The target was a ribosomal L7Ae/L30e/S12e/Gadd45 family protein from Eubacteriales.

Target sequence: MDTDTLGPSSVVGFKQVIRGLKSNLFKQVFIALDADKHIKTLIEEEADKKSVDVVYINTKEELGKLCGIEINAAAAALLK

Starting antibody Fv, with heavy and light chains each numbered sequentially: VH: QVQLQESGPGLVKPSETLSLTCTVSGFSVSNNNLHWVRQAPGKGLEWLGVIKVGELTKYNTPFTSRLTISVDTSKNQFSLKLSSVTAADTAVYYCARERHGGLAHWGQGTLVTVSS VL: EIVLTQSPDFQSVTPKEKVTITCRASQSVEMLLHWYQQKPDQSPKLLIKHASDTLSGIPSRFSGSGSGTDFTLTINSLEAEDAATYYCQQSNSRPWTFGQGTKLEIK

Folding the sequences together gives this model.
Amino acid sequence: MDTDTLGPSSVVGFKQVIRGLKSNLFKQVFIALDADKHIKTLIEEEADKKSVDVVYINTKEELGKLCGIEINAAAAALLK
Amino acid sequence: QVQLQESGPGLVKPSETLSLTCTVSGFSVSNNNLHWVRQAPGKGLEWLGVIKVGELTKYNTPFTSRLTISVDTSKNQFSLKLSSVTAADTAVYYCARERHGGLAHWGQGTLVTVSS
Amino acid sequence: EIVLTQSPDFQSVTPKEKVTITCRASQSVEMLLHWYQQKPDQSPKLLIKHASDTLSGIPSRFSGSGSGTDFTLTINSLEAEDAATYYCQQSNSRPWTFGQGTKLEIK
């Protein structure tokens, strides 16, 4: 039983991750390797601009579990 | 435009130190994972190591005792020194910039020949 | 260390044919597998990252697939300028390693 999650300082969803990156809110971003290429590219570019580290998770399913939700997640982030 | 350019002596004597510099433009060495890769004539690619400012430099296992990778942020350069070279170190040496696991930008490469 | 084994080592190919190159990893690299093209006397060029993500500017005839240990690079309709050596590379674990290369020539 995997109970490890990102905790209360996390944000889930690619739109929220993009918006928060543009506002310089995050210290780390997570991207699912099987996420849509265009989503990955957008987040990667913003993370590069803000010098925010990117961690890759194998699948959207695994990232959803890491975020403590029952649905797939393409991206997530940790607040500073 | 992103560019990387290797420079250094093309001929090095056995037992001496091979020293190369990569000069970059279009990005800063301060916020990037920067790699050295080599290719012996007619052979495949061999990863040597990676440096990112503020992190522990990482080397391929056979090179941990002979290889040093360093950065000069004021010149926007990073460098390679390989000590105690032999003929087996003859290769084209490439510097490269990583983006997200892939080596997206490469220098043109410089041939270093180790010969007495 | 993760060993990447490519197949075939060499292939002579007729233009417009479909070409398939395989890369097998000695242990799982998940999707952290990348493909490069190297033409004679040139630096390697990154074609595909993360098994299947084709880089901007790469012709649509190039595609990649696979995960875990078995990966494939496909050129759907070979062009003369595709004659080159192709390498796979994994970034799942240190040290990073490359496959031994697959050389394609035009008949």
């Amino acid at each position: 039983m995997d109970t490890d999650t990102l905790g209360p300082s996390s944000v889930v969803g690619f739109k929220q991750v993009i918006r928060g990156l543009k506002s310089n809110l995050f210290k780390q971003v997570f991207i699912a390797l099987d996420a849509d290429k265009h989503i990955k590219t957008l987040i990667e570019e913003e993370a590069d601009k803000k010098s925010v580290d990117v961690v890759y998770i194998n699948t959207k399913e695994e990232l959803g579990k890491l975020c403590g939700i029952e649905i797939n997640a393409a991206a997530a982030a940790l607040l500073k | 435009q992103v560019q990387l350019q290797e420079s250094g002596p093309g001929l090095v004597k056995p037992s001496e130190t091979l020293s190369l510099t990569c000069t970059v433009s279009g990005f800063s060495v301060s916020n990037n994972n920067l790699h050295w890769v080599r290719q012996a004539p007619g052979k495949g690619l061999e990863w040597l190591g990676v440096i990112k400012v503020g992190e522990l430099t990482k080397y391929n296992t056979p090179f941990t005792s002979r290889l040093t990778i360093s950065v000069d942020t004021s010149k926007n350069q990073f460098s390679l020194k390989l000590s105690s070279v032999t003929a087996a170190d003859t290769a084209v040496y490439y510097c490269a910039r990583e983006r997200h696991g892939g080596l997206a930008h490469w220098g043109q490469g410089t041939l270093v020949t180790v010969s007495s | 260390e993760i060993v990447l084994t490519q197949s075939p080592d060499f292939q002579s190919v007729t233009p417009k044919e479909k070409v398939t190159i395989t890369c097998r990893a000695s242990q799982s690299v998940e999707m952290l597998l990348h493909w490069y093209q190297q033409k004679p006397d040139q630096s390697p060029k990154l074609l595909i990252k993360h098994a299947s993500d084709t880089l901007s500017g790469i012709p649509s005839r190039f595609s990649g697939s696979g995960s875990g240990t078995d990966f494939t690079l496909t050129i759907n309709s070979l062009e003369a300028e595709d004659a080159a050596t192709y390498y796979c590379q994994q970034s799942n674990s240190r040290p990073w390693t490359f496959g031994q290369g697959t050389k394609l020539e035009i008949k």

All structures and binding effects described here were predicted by computation, and none was measured.

## Mutant 1: light 49

Changing light lysine 49 to histidine reduced predicted binding, so the starting design remained the template. This framework lysine formed a salt bridge with target Glu44, despite lying near target Lys40. The mutant could not be placed reliably, but a shorter, mostly neutral histidine probably could not maintain the bridge.

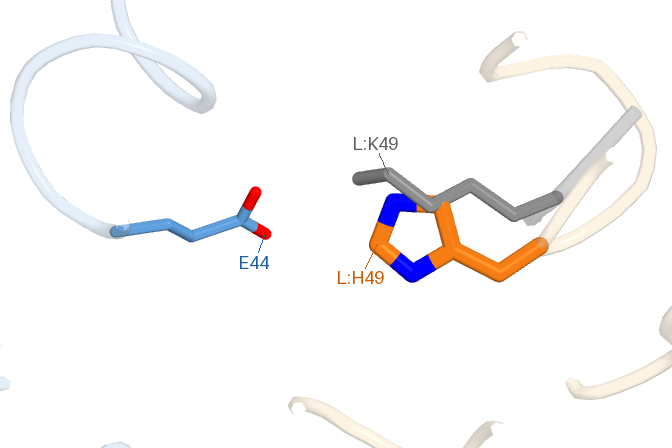
Light lysine 49 (gray) to histidine (orange), with target Glu44 in blue. Throughout, dashed lines are the polar contacts of just the one model drawn; the text goes by what most predictions agree on, which may be fewer bonds.

## Mutant 2: heavy 100

Heavy histidine 100 to arginine was strongly disfavored by the calculation. From CDR-H3, the histidine lay against target Glu44, Val54 and Tyr56 and hydrogen-bonded to Asp48 and Tyr56. No dependable complex emerged with arginine, suggesting that the ring's fit mattered more than added positive charge near these acids.

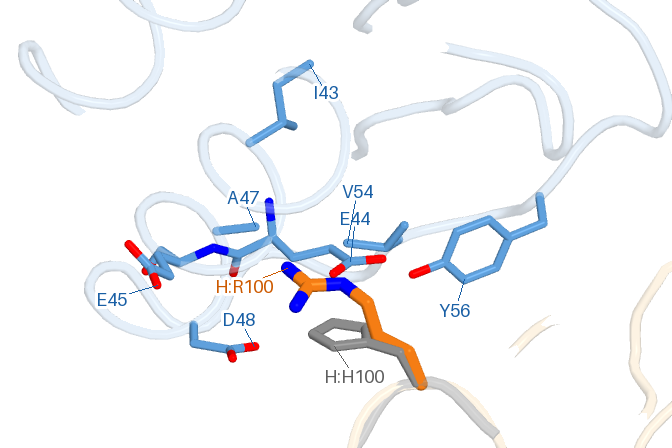
Heavy histidine 100 to arginine, overlaid on the template's pose near target Glu44, Asp48, Val54 and Tyr56.

## Mutant 3: heavy 52

Predicted affinity decreased with heavy lysine 52 to arginine. The CDR-H2 lysine had formed a salt bridge with target Asp53. Arginine preserved the charge, yet its binding geometry was uncertain, and the contacts did not explain the loss.

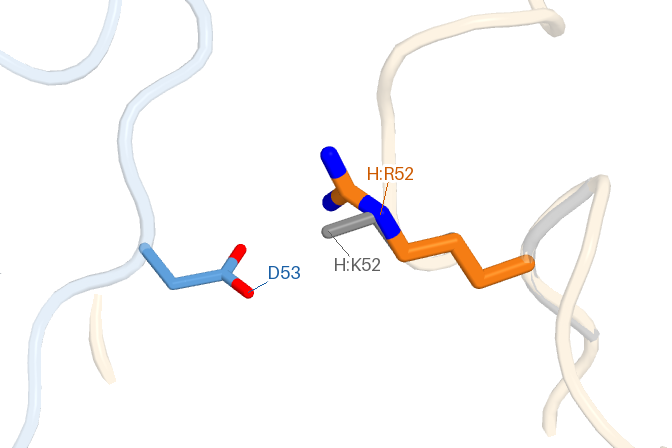
Heavy lysine 52 to arginine, overlaid on the template's pose beside target Asp53.

## Mutant 4: light 31

With light methionine 31 to asparagine, predicted binding was weaker. The CDR-L1 methionine had rested against target loop residues Leu33 and Asp34. The mutant had no well-defined placement; a short, polar amide was presumably a poor partner for the target leucine.

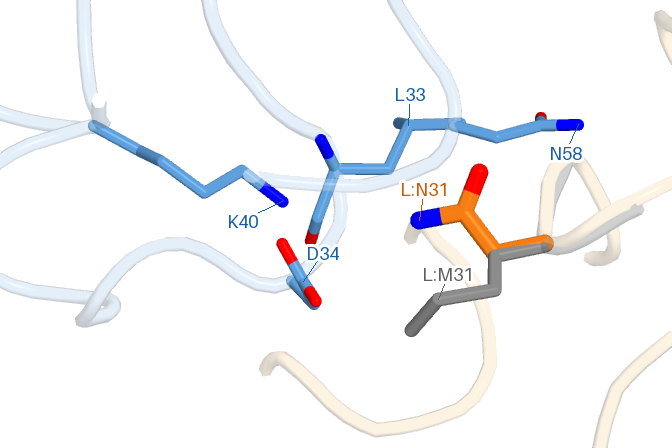
Light methionine 31 to asparagine, superimposed on the template's pose near target Leu33 and Asp34.

## Mutant 5: light 53

Light aspartate 53 to proline greatly reduced predicted binding. In CDR-L2, the aspartate touched Lys37 and formed a salt bridge with Lys40, both on a target helix. Proline removed the complementary charge and may also have strained the loop, although there was no trustworthy model to show this.

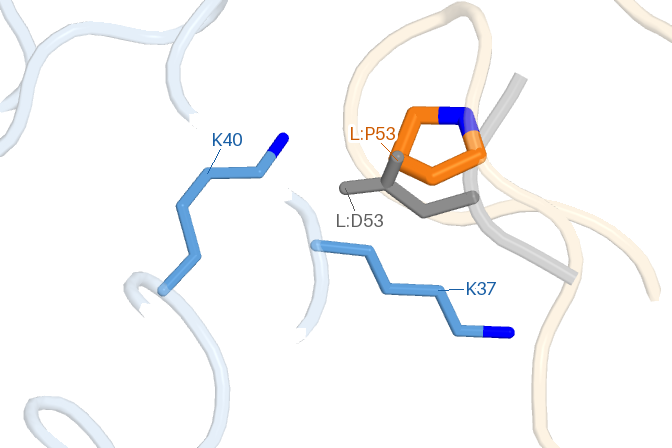
Light aspartate 53 to proline, with target Lys37 and Lys40.

## Mutant 6: light 31

Predicted binding was essentially unchanged by light methionine 31 to leucine, and the template kept methionine. Leucine contacted the same target residues, Leu33 and Asp34, suggesting that another hydrophobic side chain of similar size could serve.

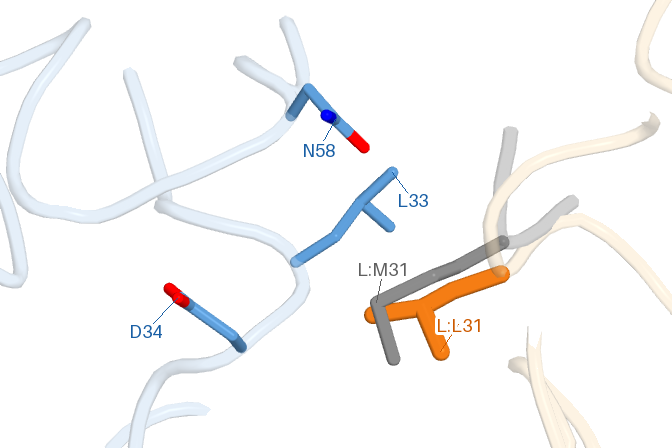
Light methionine 31 to leucine, with target Leu33, Asp34 and Asn58.

## Mutant 7: light 52

Light serine 52 to lysine improved predicted binding, and this mutant became the template. The CDR-L2 serine had made no consistent contact with the target. Lysine lay against target Asp34 and hydrogen-bonded to the backbone of Ala35, so its greater reach probably accounted for the gain.

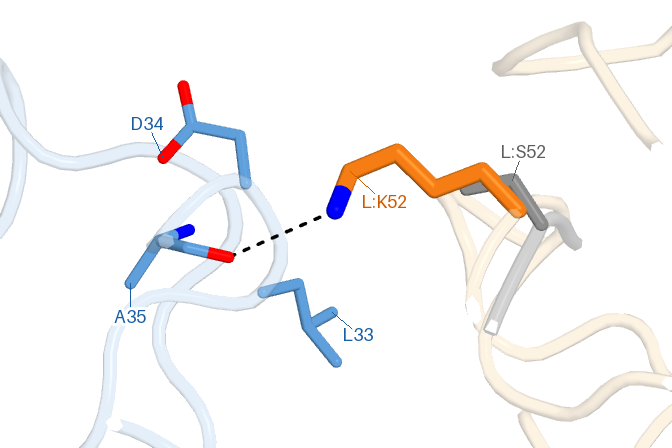
Light serine 52 to lysine, with target Leu33, Asp34 and Ala35.

## Mutant 8: light 31

Predicted affinity decreased sharply with light methionine 31 to valine. Methionine and leucine had both reached target Leu33 and Asp34, whereas valine gave no reliable complex. Hydrophobicity alone seemed insufficient: valine is shorter and branches next to the backbone, which may have spoiled the fit.

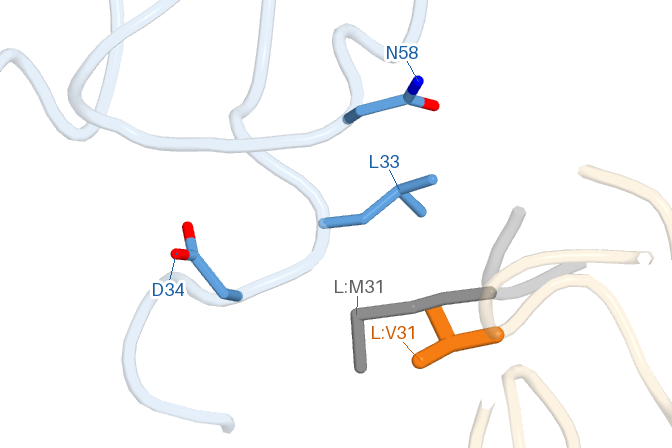
Light methionine 31 to valine, near target Leu33, Asp34 and Asn58.

## Mutant 9: light 53

The calculation strongly disfavored light aspartate 53 to asparagine. Asparagine has nearly the same shape but cannot form the salt bridge with target Lys40. Although the mutant's placement was uncertain, the comparison pointed to a need for negative charge beside target Lys37 and Lys40.

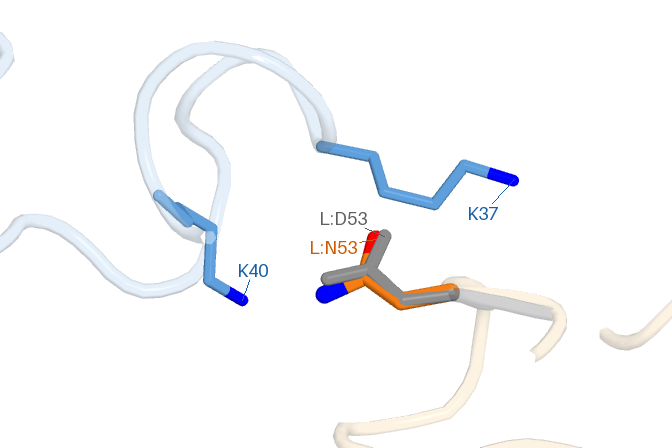
Light aspartate 53 to asparagine, overlaid on the template's pose beside target Lys37 and Lys40.

## Mutant 10: light 30

Predicted binding was stronger with light glutamate 30 to histidine, and the substitution was carried forward. The CDR-L1 glutamate had simply touched target Asn58. Histidine kept that contact and added a hydrogen bond to the same loop residue, the likely source of the improvement.

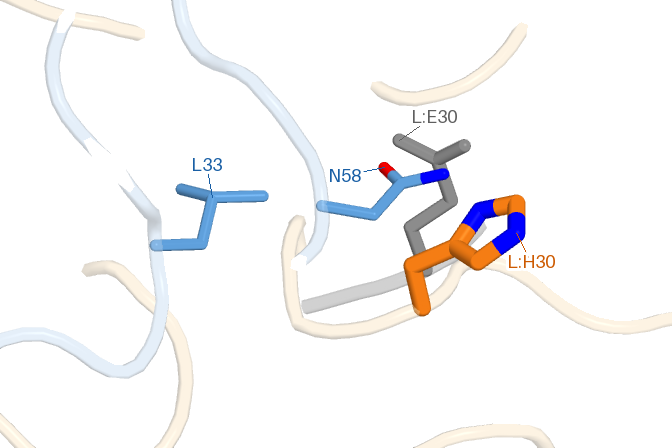
Light glutamate 30 to histidine, with target Leu33 and Asn58.

## Mutant 11: light 54

Light threonine 54 to tryptophan was expected to reduce affinity greatly. In the template, this CDR-L2 threonine hydrogen-bonded to target Lys37, partly through the backbone; tryptophan only leaned against that lysine. Packing of light Met31 with target Asp34 and of light His50 with target Lys40 also disappeared, suggesting that the bulky ring displaced neighboring parts of the interface.

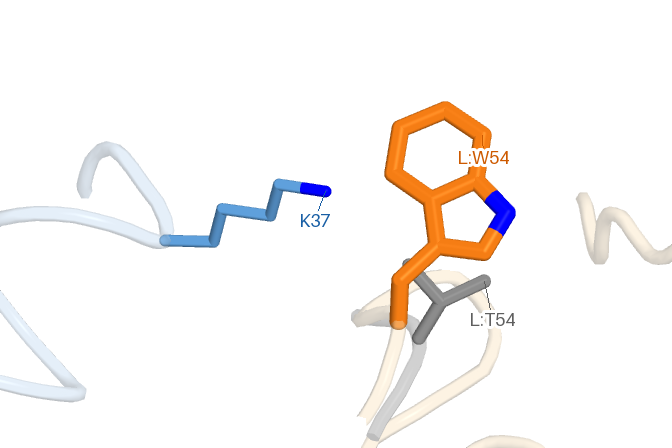
Light threonine 54 to tryptophan, beside target Lys37.

## Mutant 12: light 30

Changing light histidine 30 to glutamine weakened predicted binding. Glutamine still touched target Asn58 but, like the earlier glutamate, made no hydrogen bond to it. The rigid histidine ring may have positioned its polar atoms better. Light Lys49 was no longer close to target Lys40, but any relief of repulsion did not compensate.

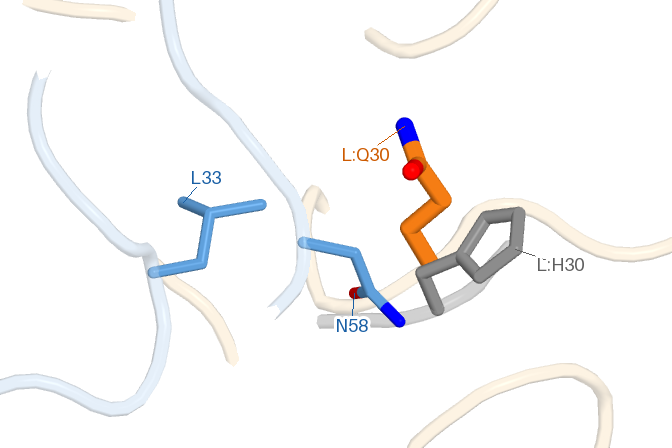
Light histidine 30 to glutamine, with target Leu33 and Asn58.

## Mutant 13: heavy 101

Predicted affinity increased greatly with heavy glycine 101 to leucine, which entered the template. This CDR-H3 glycine had lacked any persistent target contact. Leucine packed against target Tyr56, a strand residue also contacted by heavy His100 and light His50, and probably helped by burying more of its aromatic surface.

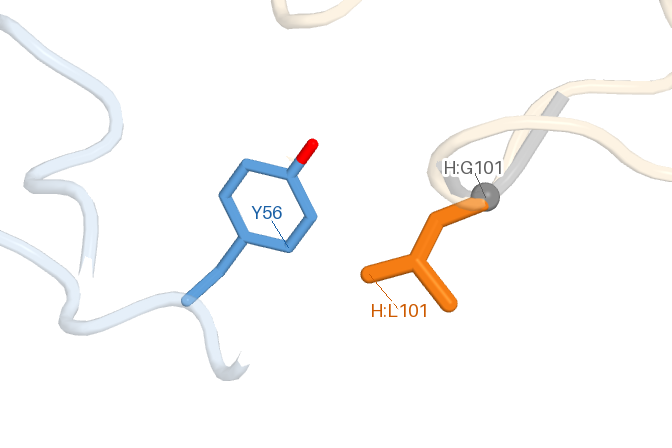
Heavy glycine 101 to leucine, beside target Tyr56.

## Mutant 14: light 53

Light aspartate 53 to glutamate was disfavored by the calculation. Glutamate retained the contact with target Lys37 and the salt bridge with Lys40, but brought its charge close to target Glu44. Light His50 also stopped packing against target Lys40, and light Thr54 lost its hydrogen bond to target Lys37. The position apparently needed a short side chain as well as a negative one.

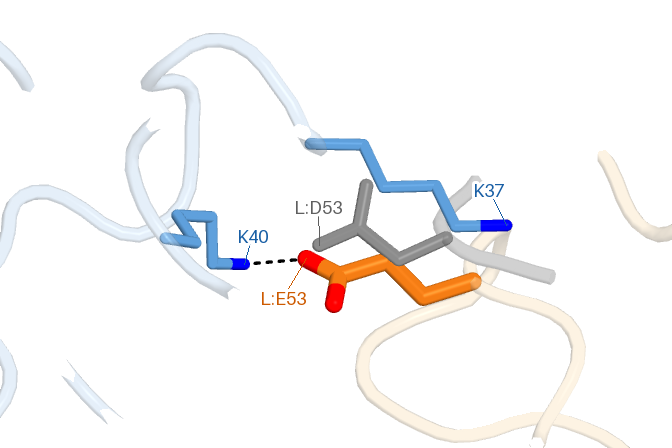
Light aspartate 53 to glutamate, with target Lys37 and Lys40.

## Mutant 15: light 52

Reverting light lysine 52 to serine reduced predicted binding. The hydrogen bond to the target Ala35 backbone vanished, as did the one between light Thr54 and target Lys37. These interactions seemed to outweigh any cost of holding the lysine near positively charged target Lys40.

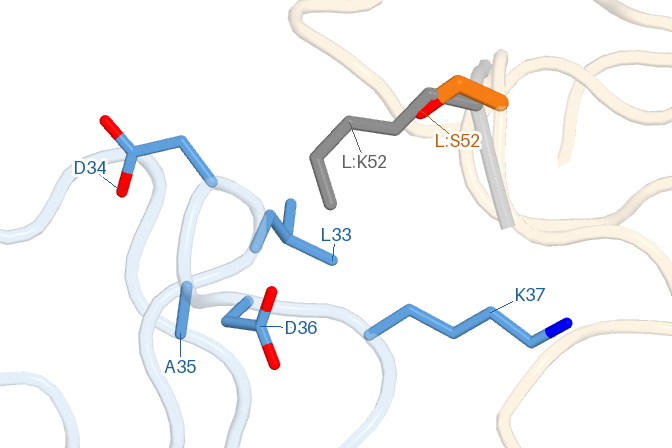
Light lysine 52 to serine, near target Asp34, Ala35 and Lys37.

## Mutant 16: light 32

Light leucine 32 to glutamine left predicted binding about the same and was not adopted. Either side chain at this CDR-L1 position contacted target Leu33. A polar residue thus appeared tolerable, even though light His50 no longer packed against target Lys40.

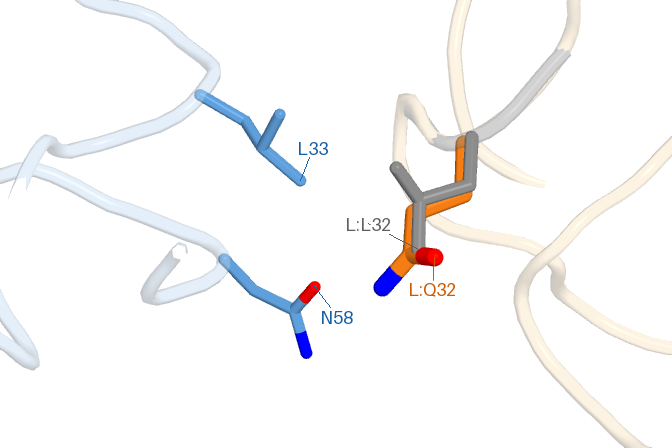
Light leucine 32 to glutamine, with target Leu33 and Asn58.

## Final design

The best design was mutant 13, which combined light serine 52 to lysine, light glutamate 30 to histidine and heavy glycine 101 to leucine. Its interface was modelled with confidence, and its predicted binding was much stronger than that of the starting design.

Final sequence: VH: QVQLQESGPGLVKPSETLSLTCTVSGFSVSNNNLHWVRQAPGKGLEWLGVIKVGELTKYNTPFTSRLTISVDTSKNQFSLKLSSVTAADTAVYYCARERHLGLAHWGQGTLVTVSS VL: EIVLTQSPDFQSVTPKEKVTITCRASQSVHMLLHWYQQKPDQSPKLLIKHAKDTLSGIPSRFSGSGSGTDFTLTINSLEAEDAATYYCQQSNSRPWTFGQGTKLEIK

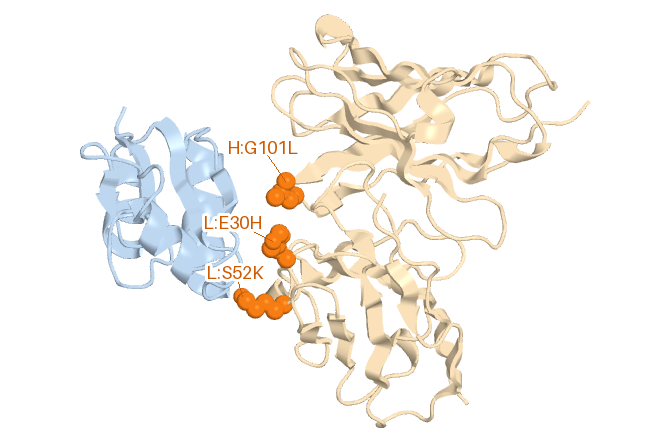
The final complex, with the target pale blue, the binder pale orange and side chains that differ from the start as orange spheres.

## What the predictions favored

On the heavy chain, the predictions favored hydrophobic Leu101 against target Tyr56, next to His100, which contacted target Glu44 and Tyr56 and hydrogen-bonded to Asp48. Heavy Arg99 formed a salt bridge with target Asp48 but was never varied. Lysine was preferred to arginine at heavy 52, although its salt bridge was absent from the final interface.

Along the target loops, the calculation favored light His30 for hydrogen bonding to target Asn58, methionine or leucine at light 31 for packing against target Leu33 and Asp34, and light Lys52 for reaching the target Ala35 backbone. Light 32 accepted leucine or glutamine. Along the helix, it favored light Lys49 opposite target Glu44, a short acid at light 53 opposite target Lys40, and small, polar light Thr54 beside target Lys37. Light His50, also never varied, contacted target Leu33, Lys40 and Tyr56.

The predictions argued most strongly against removing the charge at light 53, or placing valine at light 31, tryptophan at light 54 or arginine at heavy 100.